# Fitting a nanobody to a bacterial CBS domain-containing protein

An arginine on a loop of the target, a bacterial CBS domain-containing protein, meets a cluster of acidic side chains on the starting nanobody. All structures and binding effects described here come from prediction, not measurement.

Target sequence: MAAVREVMSETLFTVSPSTTVGEAVALMAQHRVGSMLVMDGTKLAGIFTERDTVRAISQSHDAPSHEVSSWMTQEPMTVGPDEQVEDALKTMLDNGFRHLPVVKDGEVIGIVSIRDLAG

Starting nanobody: QVQLVESGGGLVQAGGSLRLSCAASGFTIIDYNAWWYRQAPGKEREWVAAIDAEDNLTWYADSVKGRFTISRDNAKNTVYLQMNSLKPEDTAVYYCNVVGVDDSGRRYNYWGQGTQVTVSA

Predicted starting complex, target first:
Amino acid sequence: MAAVREVMSETLFTVSPSTTVGEAVALMAQHRVGSMLVMDGTKLAGIFTERDTVRAISQSHDAPSHEVSSWMTQEPMTVGPDEQVEDALKTMLDNGFRHLPVVKDGEVIGIVSIRDLAG
Amino acid sequence: QVQLVESGGGLVQAGGSLRLSCAASGFTIIDYNAWWYRQAPGKEREWVAAIDAEDNLTWYADSVKGRFTISRDNAKNTVYLQMNSLKPEDTAVYYCNVVGVDDSGRRYNYWGQGTQVTVSA
Repeated sequence: MAAVREVMSETLFTVSPSTTVGEAVALMAQHRVGSMLVMDGTKLAGIFTERDTVRAISQSHDAPSHEVSSWMTQEPMTVGPDEQVEDALKTMLDNGFRHLPVVKDGEVIGIVSIRDLAG
Repeated sequence: QVQLVESGGGLVQAGGSLRLSCAASGFTIIDYNAWWYRQAPGKEREWVAAIDAEDNLTWYADSVKGRFTISRDNAKNTVYLQMNSLKPEDTAVYYCNVVGVDDSGRRYNYWGQGTQVTVSA
């Protein structure tokens, strides 16, 4: 049985709530990641993903100039590093999430994507 | 009106194969993530396999990896579990579960009634 810490990415890519959708997408493309953590100071304010980008563009021609805070998942569900991969997978599939931030002692220490889990 | 119905269970000797079906009626299964679970007598229900709606990615419990294959047939509105190289430890009631979340965050969660699989030594 694998724990989330064993499969998570420890490299965190972050933006602020006022970062534009266009800027966030450019960073996702540059770093080859499907999501950005949205941090308001030290607080995890949200997560902004490729899926949020698709939804934003589908609903607003002007979406790239909008702030990520308008389209992000606010106060996202998180997982702990010692939780089992199978439980994280169940959380993602049952709730329609494809990314979960990993939090230990109130601090974001990683991120796990559904594609990173063993298939 | 909405139903999931499992079929394909039965008695089989160790080393044999079965294919379980989970047929949906009253809704379209293509939009839902799907799970197979199983529960042996006196034990907790455990997941066996999953398939996501978006990319048809699949996941398997370690105990069945390499032997079981989850799939779906959208034309028949059905999810399948192909079970090969069956072992007595695979004896259980097998349940189909499908879950979807719409754009407003509303969760849809349907369960079948189960089908018995018995694997004799």

Numbering runs sequentially along each chain, not by an antibody scheme. That arginine is target Arg98, and it pairs with Asp52, Glu54 and Asp55 in CDR2, the second of the nanobody's three binding loops. CDR1 meets a target helix carrying Leu93 and Asp94, while CDR3 touches its end. Each round mutates the template, meaning the best design so far.

## Round 1: A50S and R107V

Is the nanobody a worse binder after A50S and R107V? Yes, it is predicted to bind far worse.

In the template, Ala50 (CDR2) grazes target Leu93, and Arg107 (CDR3) grazes target Asp94. The variant has no reliable pose, and such light contacts do not explain so large a loss.

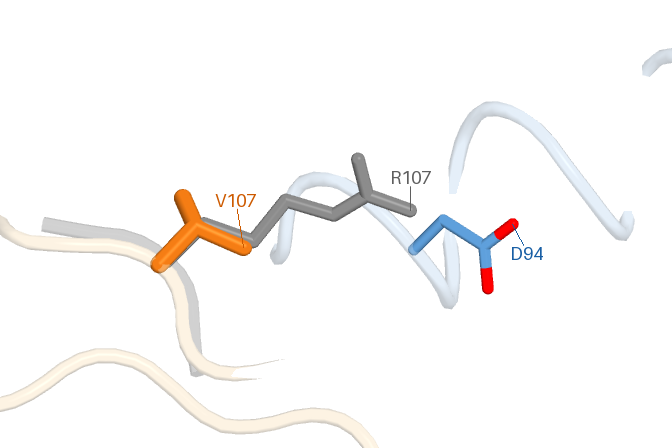
R107V near target Asp94, laid onto the template's pose, with the old side chain gray, the new one orange and the target blue. In every panel, a dashed line is a polar contact in that particular model; the description keeps to bonds found in a majority of the models.

## Round 2: D55V and V101P

Up, down or flat: predicted binding after D55V and V101P? Down.

Binder Asp55 forms salt bridges with target Arg98 and Arg115, which uncharged valine only brushes. In CDR3, proline gives up Val101's contact with target Asn95, although binder Arg107 now rests there. Either loss could contribute.

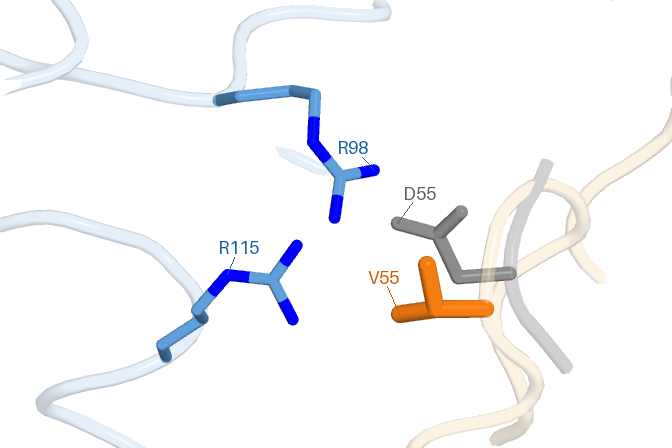
D55V beside target Arg98 and Arg115.

## Round 3: A50S and V99I

Are A50S and V99I likely to make the binder stickier? No, it is predicted to be far less sticky.

Serine adds polarity beside target Leu93, and isoleucine adds bulk where CDR3's Val99 meets target Asp94. No dependable pose emerges. Both variants containing A50S fare badly, but neither isolates it.

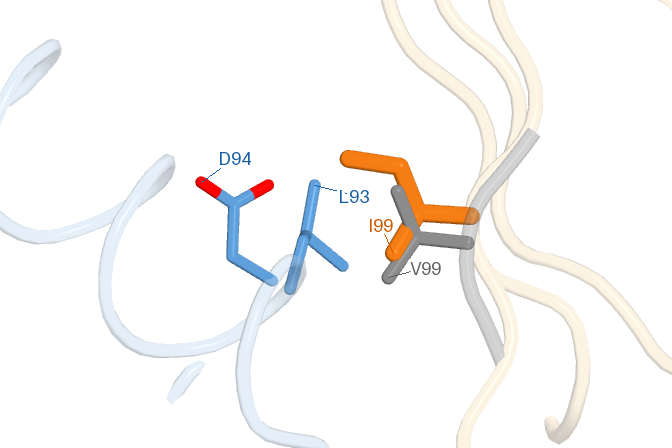
V99I beside target Leu93 and Asp94.

## Round 4: N33Y and T58R

Do N33Y and T58R cost us anything? Yes, much of the predicted binding is lost.

CDR1's Asn33 lies against target Leu93 and hydrogen-bonds to its backbone, while CDR2's Thr58 has no lasting contact. Tyrosine may be too large to keep that bond, though the variant cannot be placed with confidence.

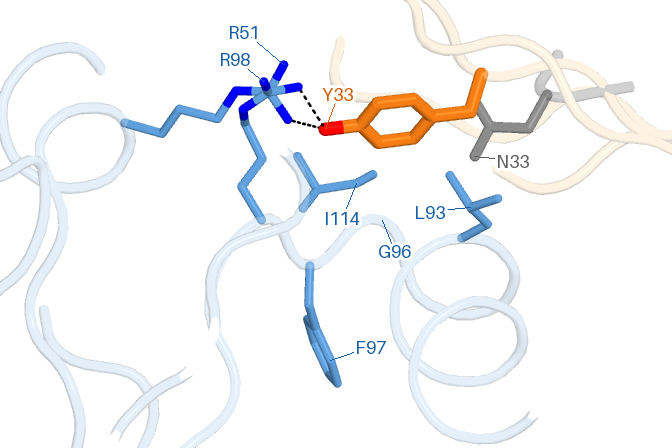
N33Y among target residues including Leu93, Gly96 and Arg98.

## Round 5: L57Y and R107S

Do L57Y and R107S undermine what the template does well? Yes, modelled binding weakens.

CDR2's Leu57 only skims the target, whereas tyrosine hydrogen-bonds to target Arg115 and leans on it and Ala118. However, binder Asp55 loses its salt bridge to Arg115, possibly a poor trade. Binder Ser107, like the arginine before it, hardly reaches target Asp94.

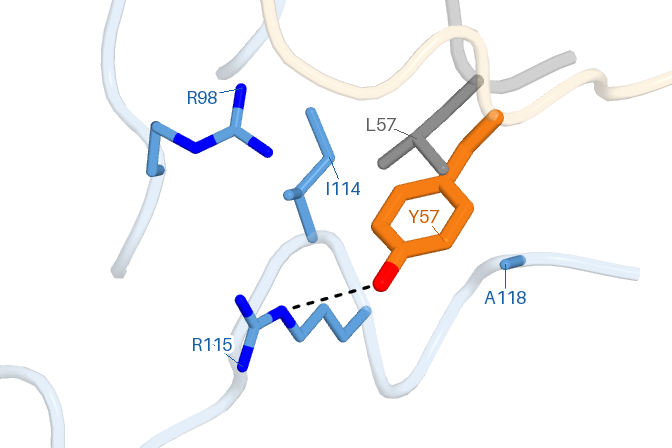
L57Y near target Arg115 and Ala118.

## Round 6: L57G and T58D

Would L57G and T58D hurt how this binder sticks? Yes, they are predicted to hurt badly.

Binder Leu57 lightly touches target Arg98 and Arg115, and Thr58 has no steady partner, yet the variant's pose becomes uncertain. The contacts offer little explanation; perhaps glycine loosens the loop that presents CDR2's acids.

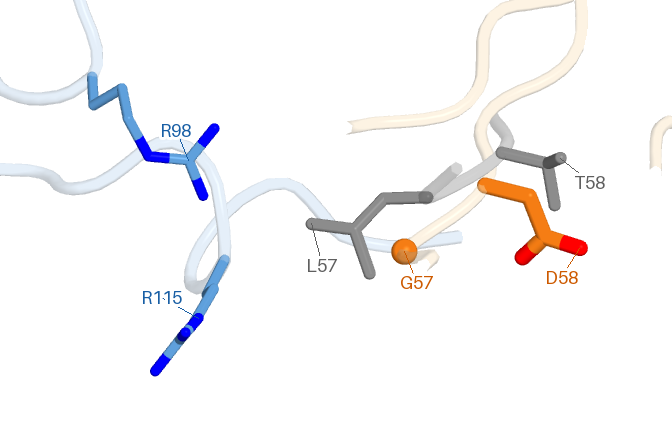
L57G and T58D near target Arg98 and Arg115.

## Round 7: E54N and W59E

Is this a worse binder after E54N and W59E? Yes, its computed binding is far worse.

In CDR2, Glu54 pairs with target Arg51 and Arg98, and Trp59 covers target Leu89, Leu93 and Ile114. The mutations remove a matching charge and bring a charge to a greasy patch. Either could explain why no convincing pose remains.

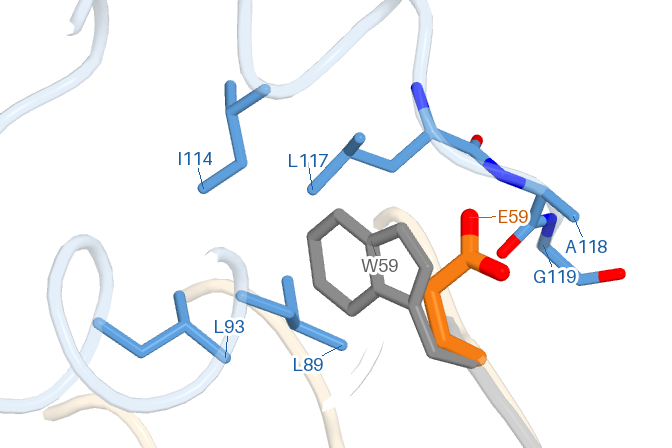
W59E laid onto the template's pose, near target Leu89, Leu93 and Ile114.

## Round 8: W35R and D55E

Does predicted binding go up, go down or stay flat after W35R and D55E? It goes up, and both mutations enter the template.

CDR1's Trp35 lies across target Leu89, Lys90 and Leu93 and hydrogen-bonds to Asp94; arginine makes a salt bridge to Asp94 instead. The longer binder Glu55 keeps both salt bridges and also presses against target Arg98.

Elsewhere, binder Trp47 gains contact with target Leu89, and binder Arg107 with Asp94. Binder Tyr37 loses its hydrogen bond to target Lys90, and binder Trp59 leaves Leu93. Better charge pairing plausibly outweighs these losses, but neither mutation can take sole credit.

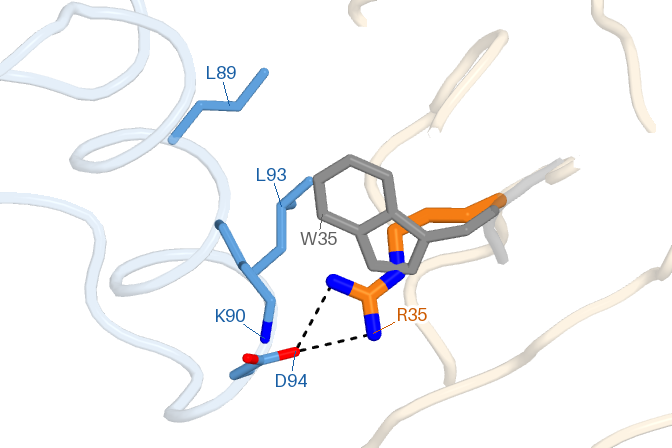
W35R beside target Leu89, Lys90, Leu93 and Asp94.

## Round 9: R35H and D103Y

Should R35H and D103Y make the binder stickier? No, it is expected to be less sticky.

Histidine, shorter and mostly neutral, rests on target Leu93 without Arg35's salt bridge to target Asp94. Binder Arg107 also slips off Asp94. In CDR3, Asp103 just reaches target Arg55, while tyrosine settles against target Val54, apparently without compensating.

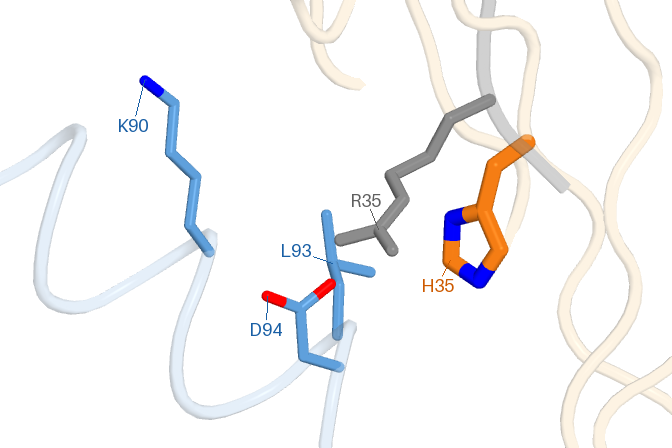
R35H near target Lys90, Leu93 and Asp94.

## Round 10: D52T and E54S

Is there a cost to D52T and E54S? Yes, a large loss of predicted binding.

Both CDR2 acids form salt bridges with target Arg98. Their small, neutral replacements leave no trustworthy pose, suggesting that hydroxyl groups cannot stand in for negative charge here.

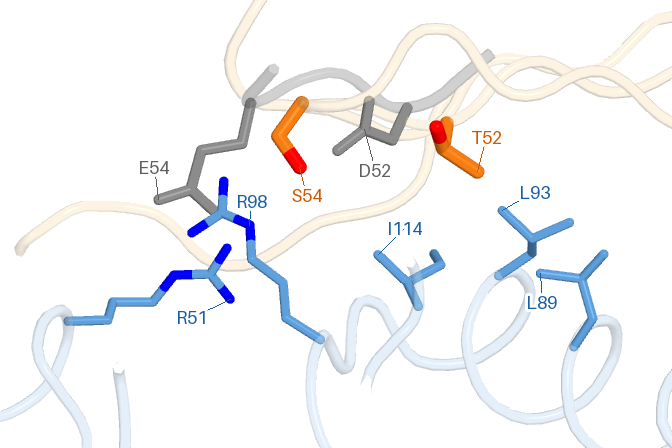
D52T and E54S near target Arg51, Arg98 and Ile114.

## Round 11: N33L and E55W

Do N33L and E55W undermine the template? Yes, modelled binding falls sharply.

Leucine's side chain cannot make binder Asn33's hydrogen bond to the target's Leu93 backbone. Bulky, neutral tryptophan cannot make binder Glu55's salt bridges to target Arg98 and Arg115. The pose is unresolved, and either mutation could be responsible.

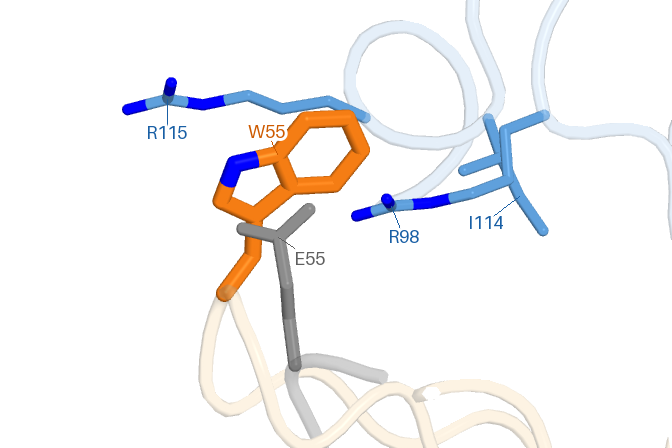
E55W beside target Arg98, Ile114 and Arg115.

## Round 12: R35N and E55D

Would R35N and E55D hurt the binder's grip? Yes, they are predicted to hurt.

Binder Asn35 loses the salt bridge to target Asp94 and merely grazes Leu93. Binder Asp55 still pairs with target Arg98 and Arg115, but lacks glutamate's close fit against Arg98. As in round 9, the lost positive charge at position 35 is a plausible cause.

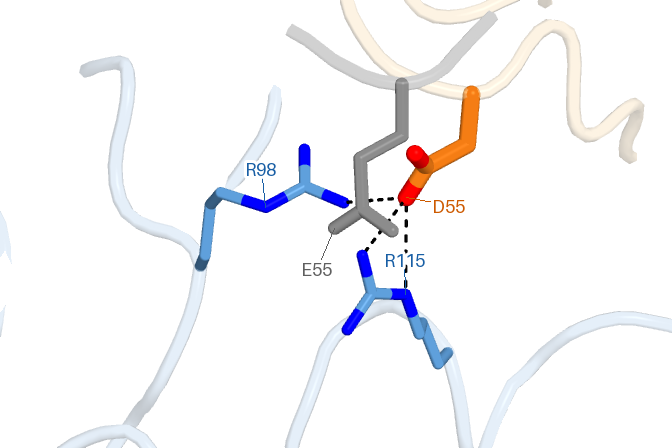
E55D beside target Arg98 and Arg115.

## Round 13: N56D and W59F

Is the nanobody worse than the template after N56D and W59F? No, it is predicted to bind better, and both CDR2 mutations carry forward.

By now, binder Trp59 covers target Leu89, Ile114, Leu117 and Ala118. Phenylalanine keeps those contacts while giving up a hydrogen bond to Leu117's backbone. Binder Thr58 gains a backbone-to-backbone hydrogen bond with target Gly119.

The smaller ring may let the chains settle together. Position 56 has no steady contact before or after, though its new charge could suit the target's arginines from a distance.

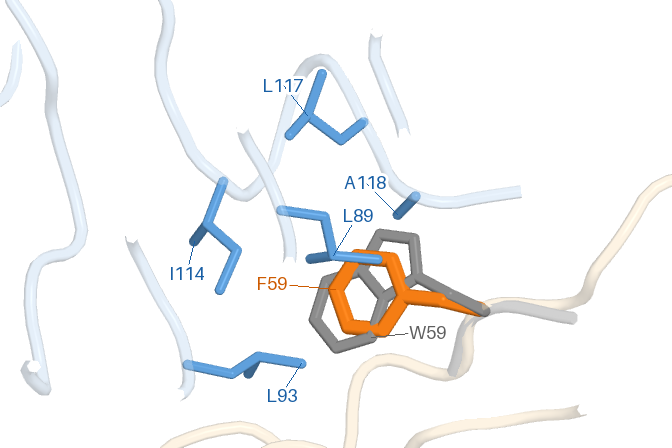
W59F against target Leu89, Ile114, Leu117 and Ala118.

## Round 14: L57I and Y108L

Up, down or flat: computed binding after L57I and Y108L? Far down.

Binder Leu57 now nestles against target Ile114, Arg115 and Ala118; isoleucine keeps only Arg115. The backbone bond to target Gly119 disappears, as does binder Val101's contact with target Asn95. Isoleucine's earlier branching may fit poorly. CDR3 position 108 has no stable contact either way, but could shape its loop.

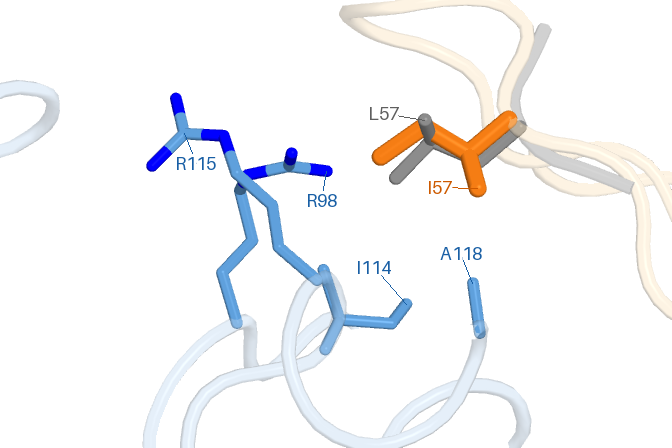
L57I near target Ile114, Arg115 and Ala118.

## Round 15: D52E and G100H

Are D52E and G100H likely to make the binder stickier? Yes, it is predicted to be stickier, and both join the template.

Binder Glu52 keeps the salt bridge to target Arg98 and, being longer, also reaches Ile114. CDR3 position 100 has no steady contact as glycine or histidine, but binder Arg107 gains a salt bridge to target Asp94, perhaps through a shift in the loop. These gains seem to outweigh losing binder Glu55's packing against Arg98 and the bond to target Gly119.

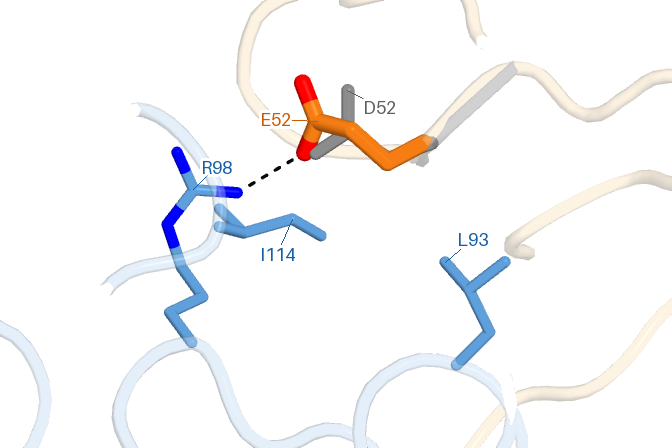
D52E beside target Leu93, Arg98 and Ile114.

## Round 16: E55K and F59L

Do E55K and F59L cost us any binding? Yes, the predicted loss is large.

Binder Lys55 puts a positive charge beside target Arg98 and Arg115, replacing salt bridges with likely repulsion. Binder Leu59 loses the ring's contact with target Ile114. Nearby, binder Glu54 and Leu57 no longer pack against Arg98 and Arg115, respectively.

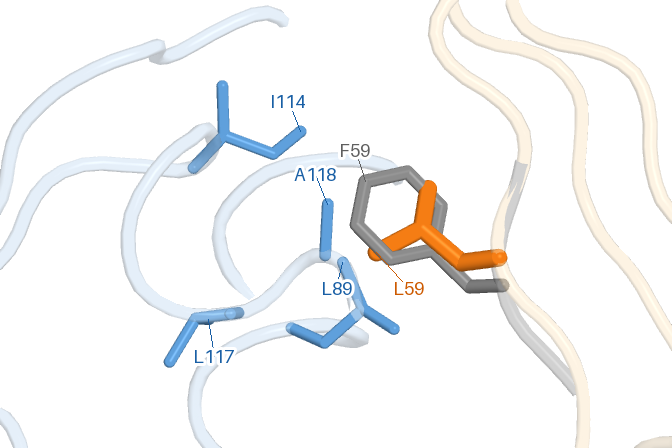
F59L near target Leu89, Ile114, Leu117 and Ala118.

## Round 17: N33H and L57V

Do N33H and L57V undermine the template's hold? Yes, predicted binding declines.

Binder His33 still touches target Leu93 but loses asparagine's backbone bond. The shorter binder Val57 leaves target Ile114 and Arg115 and only brushes Ala118. In CDR3, Val99 leaves target Asp94, while Arg107 settles against it and Val101 meets target Gly96. The new contacts apparently fall short.

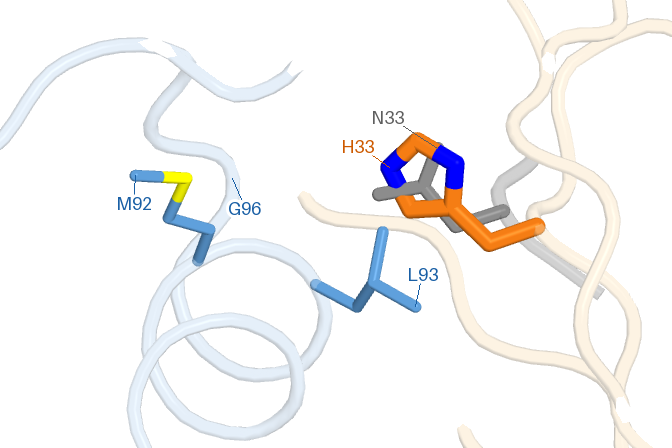
N33H beside target Met92, Leu93 and Gly96.

## Round 18: V99Y and R107L

Would V99Y and R107L hurt how the nanobody sticks? Yes, they are expected to hurt greatly.

Both CDR3 residues hold target Asp94: Val99 through packing, and Arg107 through a salt bridge and a hydrogen bond to its backbone. Leucine's side chain can make neither bond, and tyrosine may crowd the site. No credible pose results.

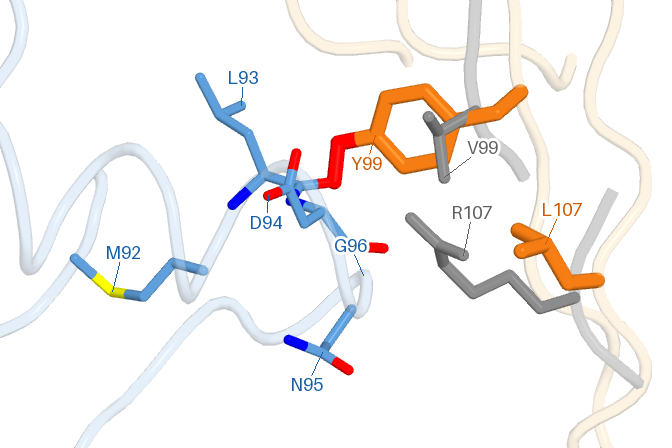
V99Y and R107L near target Leu93, Asp94 and Asn95.

## The resulting design

The best design is the template from round 15, carrying W35R, D52E, D55E, N56D, W59F and G100H. Its interface is confidently modelled, and it is predicted to bind far better than the starting nanobody.

Final sequence: QVQLVESGGGLVQAGGSLRLSCAASGFTIIDYNARWYRQAPGKEREWVAAIEAEEDLTFYADSVKGRFTISRDNAKNTVYLQMNSLKPEDTAVYYCNVVHVDDSGRRYNYWGQGTQVTVSA

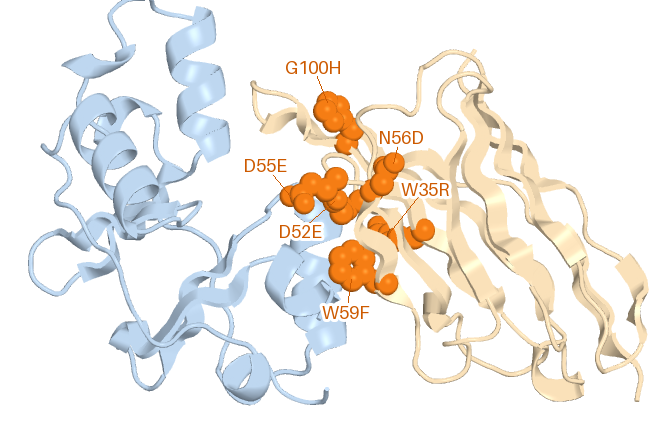
The whole final complex, with the target pale blue, the binder pale orange and side chains that differ from the start as orange spheres.

## What this target wants

Because the mutations come in pairs, preferences at single positions are inferences. The predictions favor glutamates at binder positions 52, 54 and 55, surrounding target Arg98 and reaching Arg51 and Arg115. They favor the opposite charge at target Asp94, supplied by binder Arg35 and Arg107, with compact Val99 alongside.

They also favor a small hydrogen-bonding residue, Asn33, at the backbone of target Leu93. Binder Phe59 suits the hydrophobic patch of target Leu89, Ile114, Leu117 and Ala118, and binder Leu57 fits against Ile114 and Arg115.

The predictions disfavor neutralizing or reversing the CDR2 acids, removing either binder arginine at Asp94, enlarging positions 33 or 99, replacing Ala50 with serine, exchanging Leu57, and giving up the aromatic ring at position 59.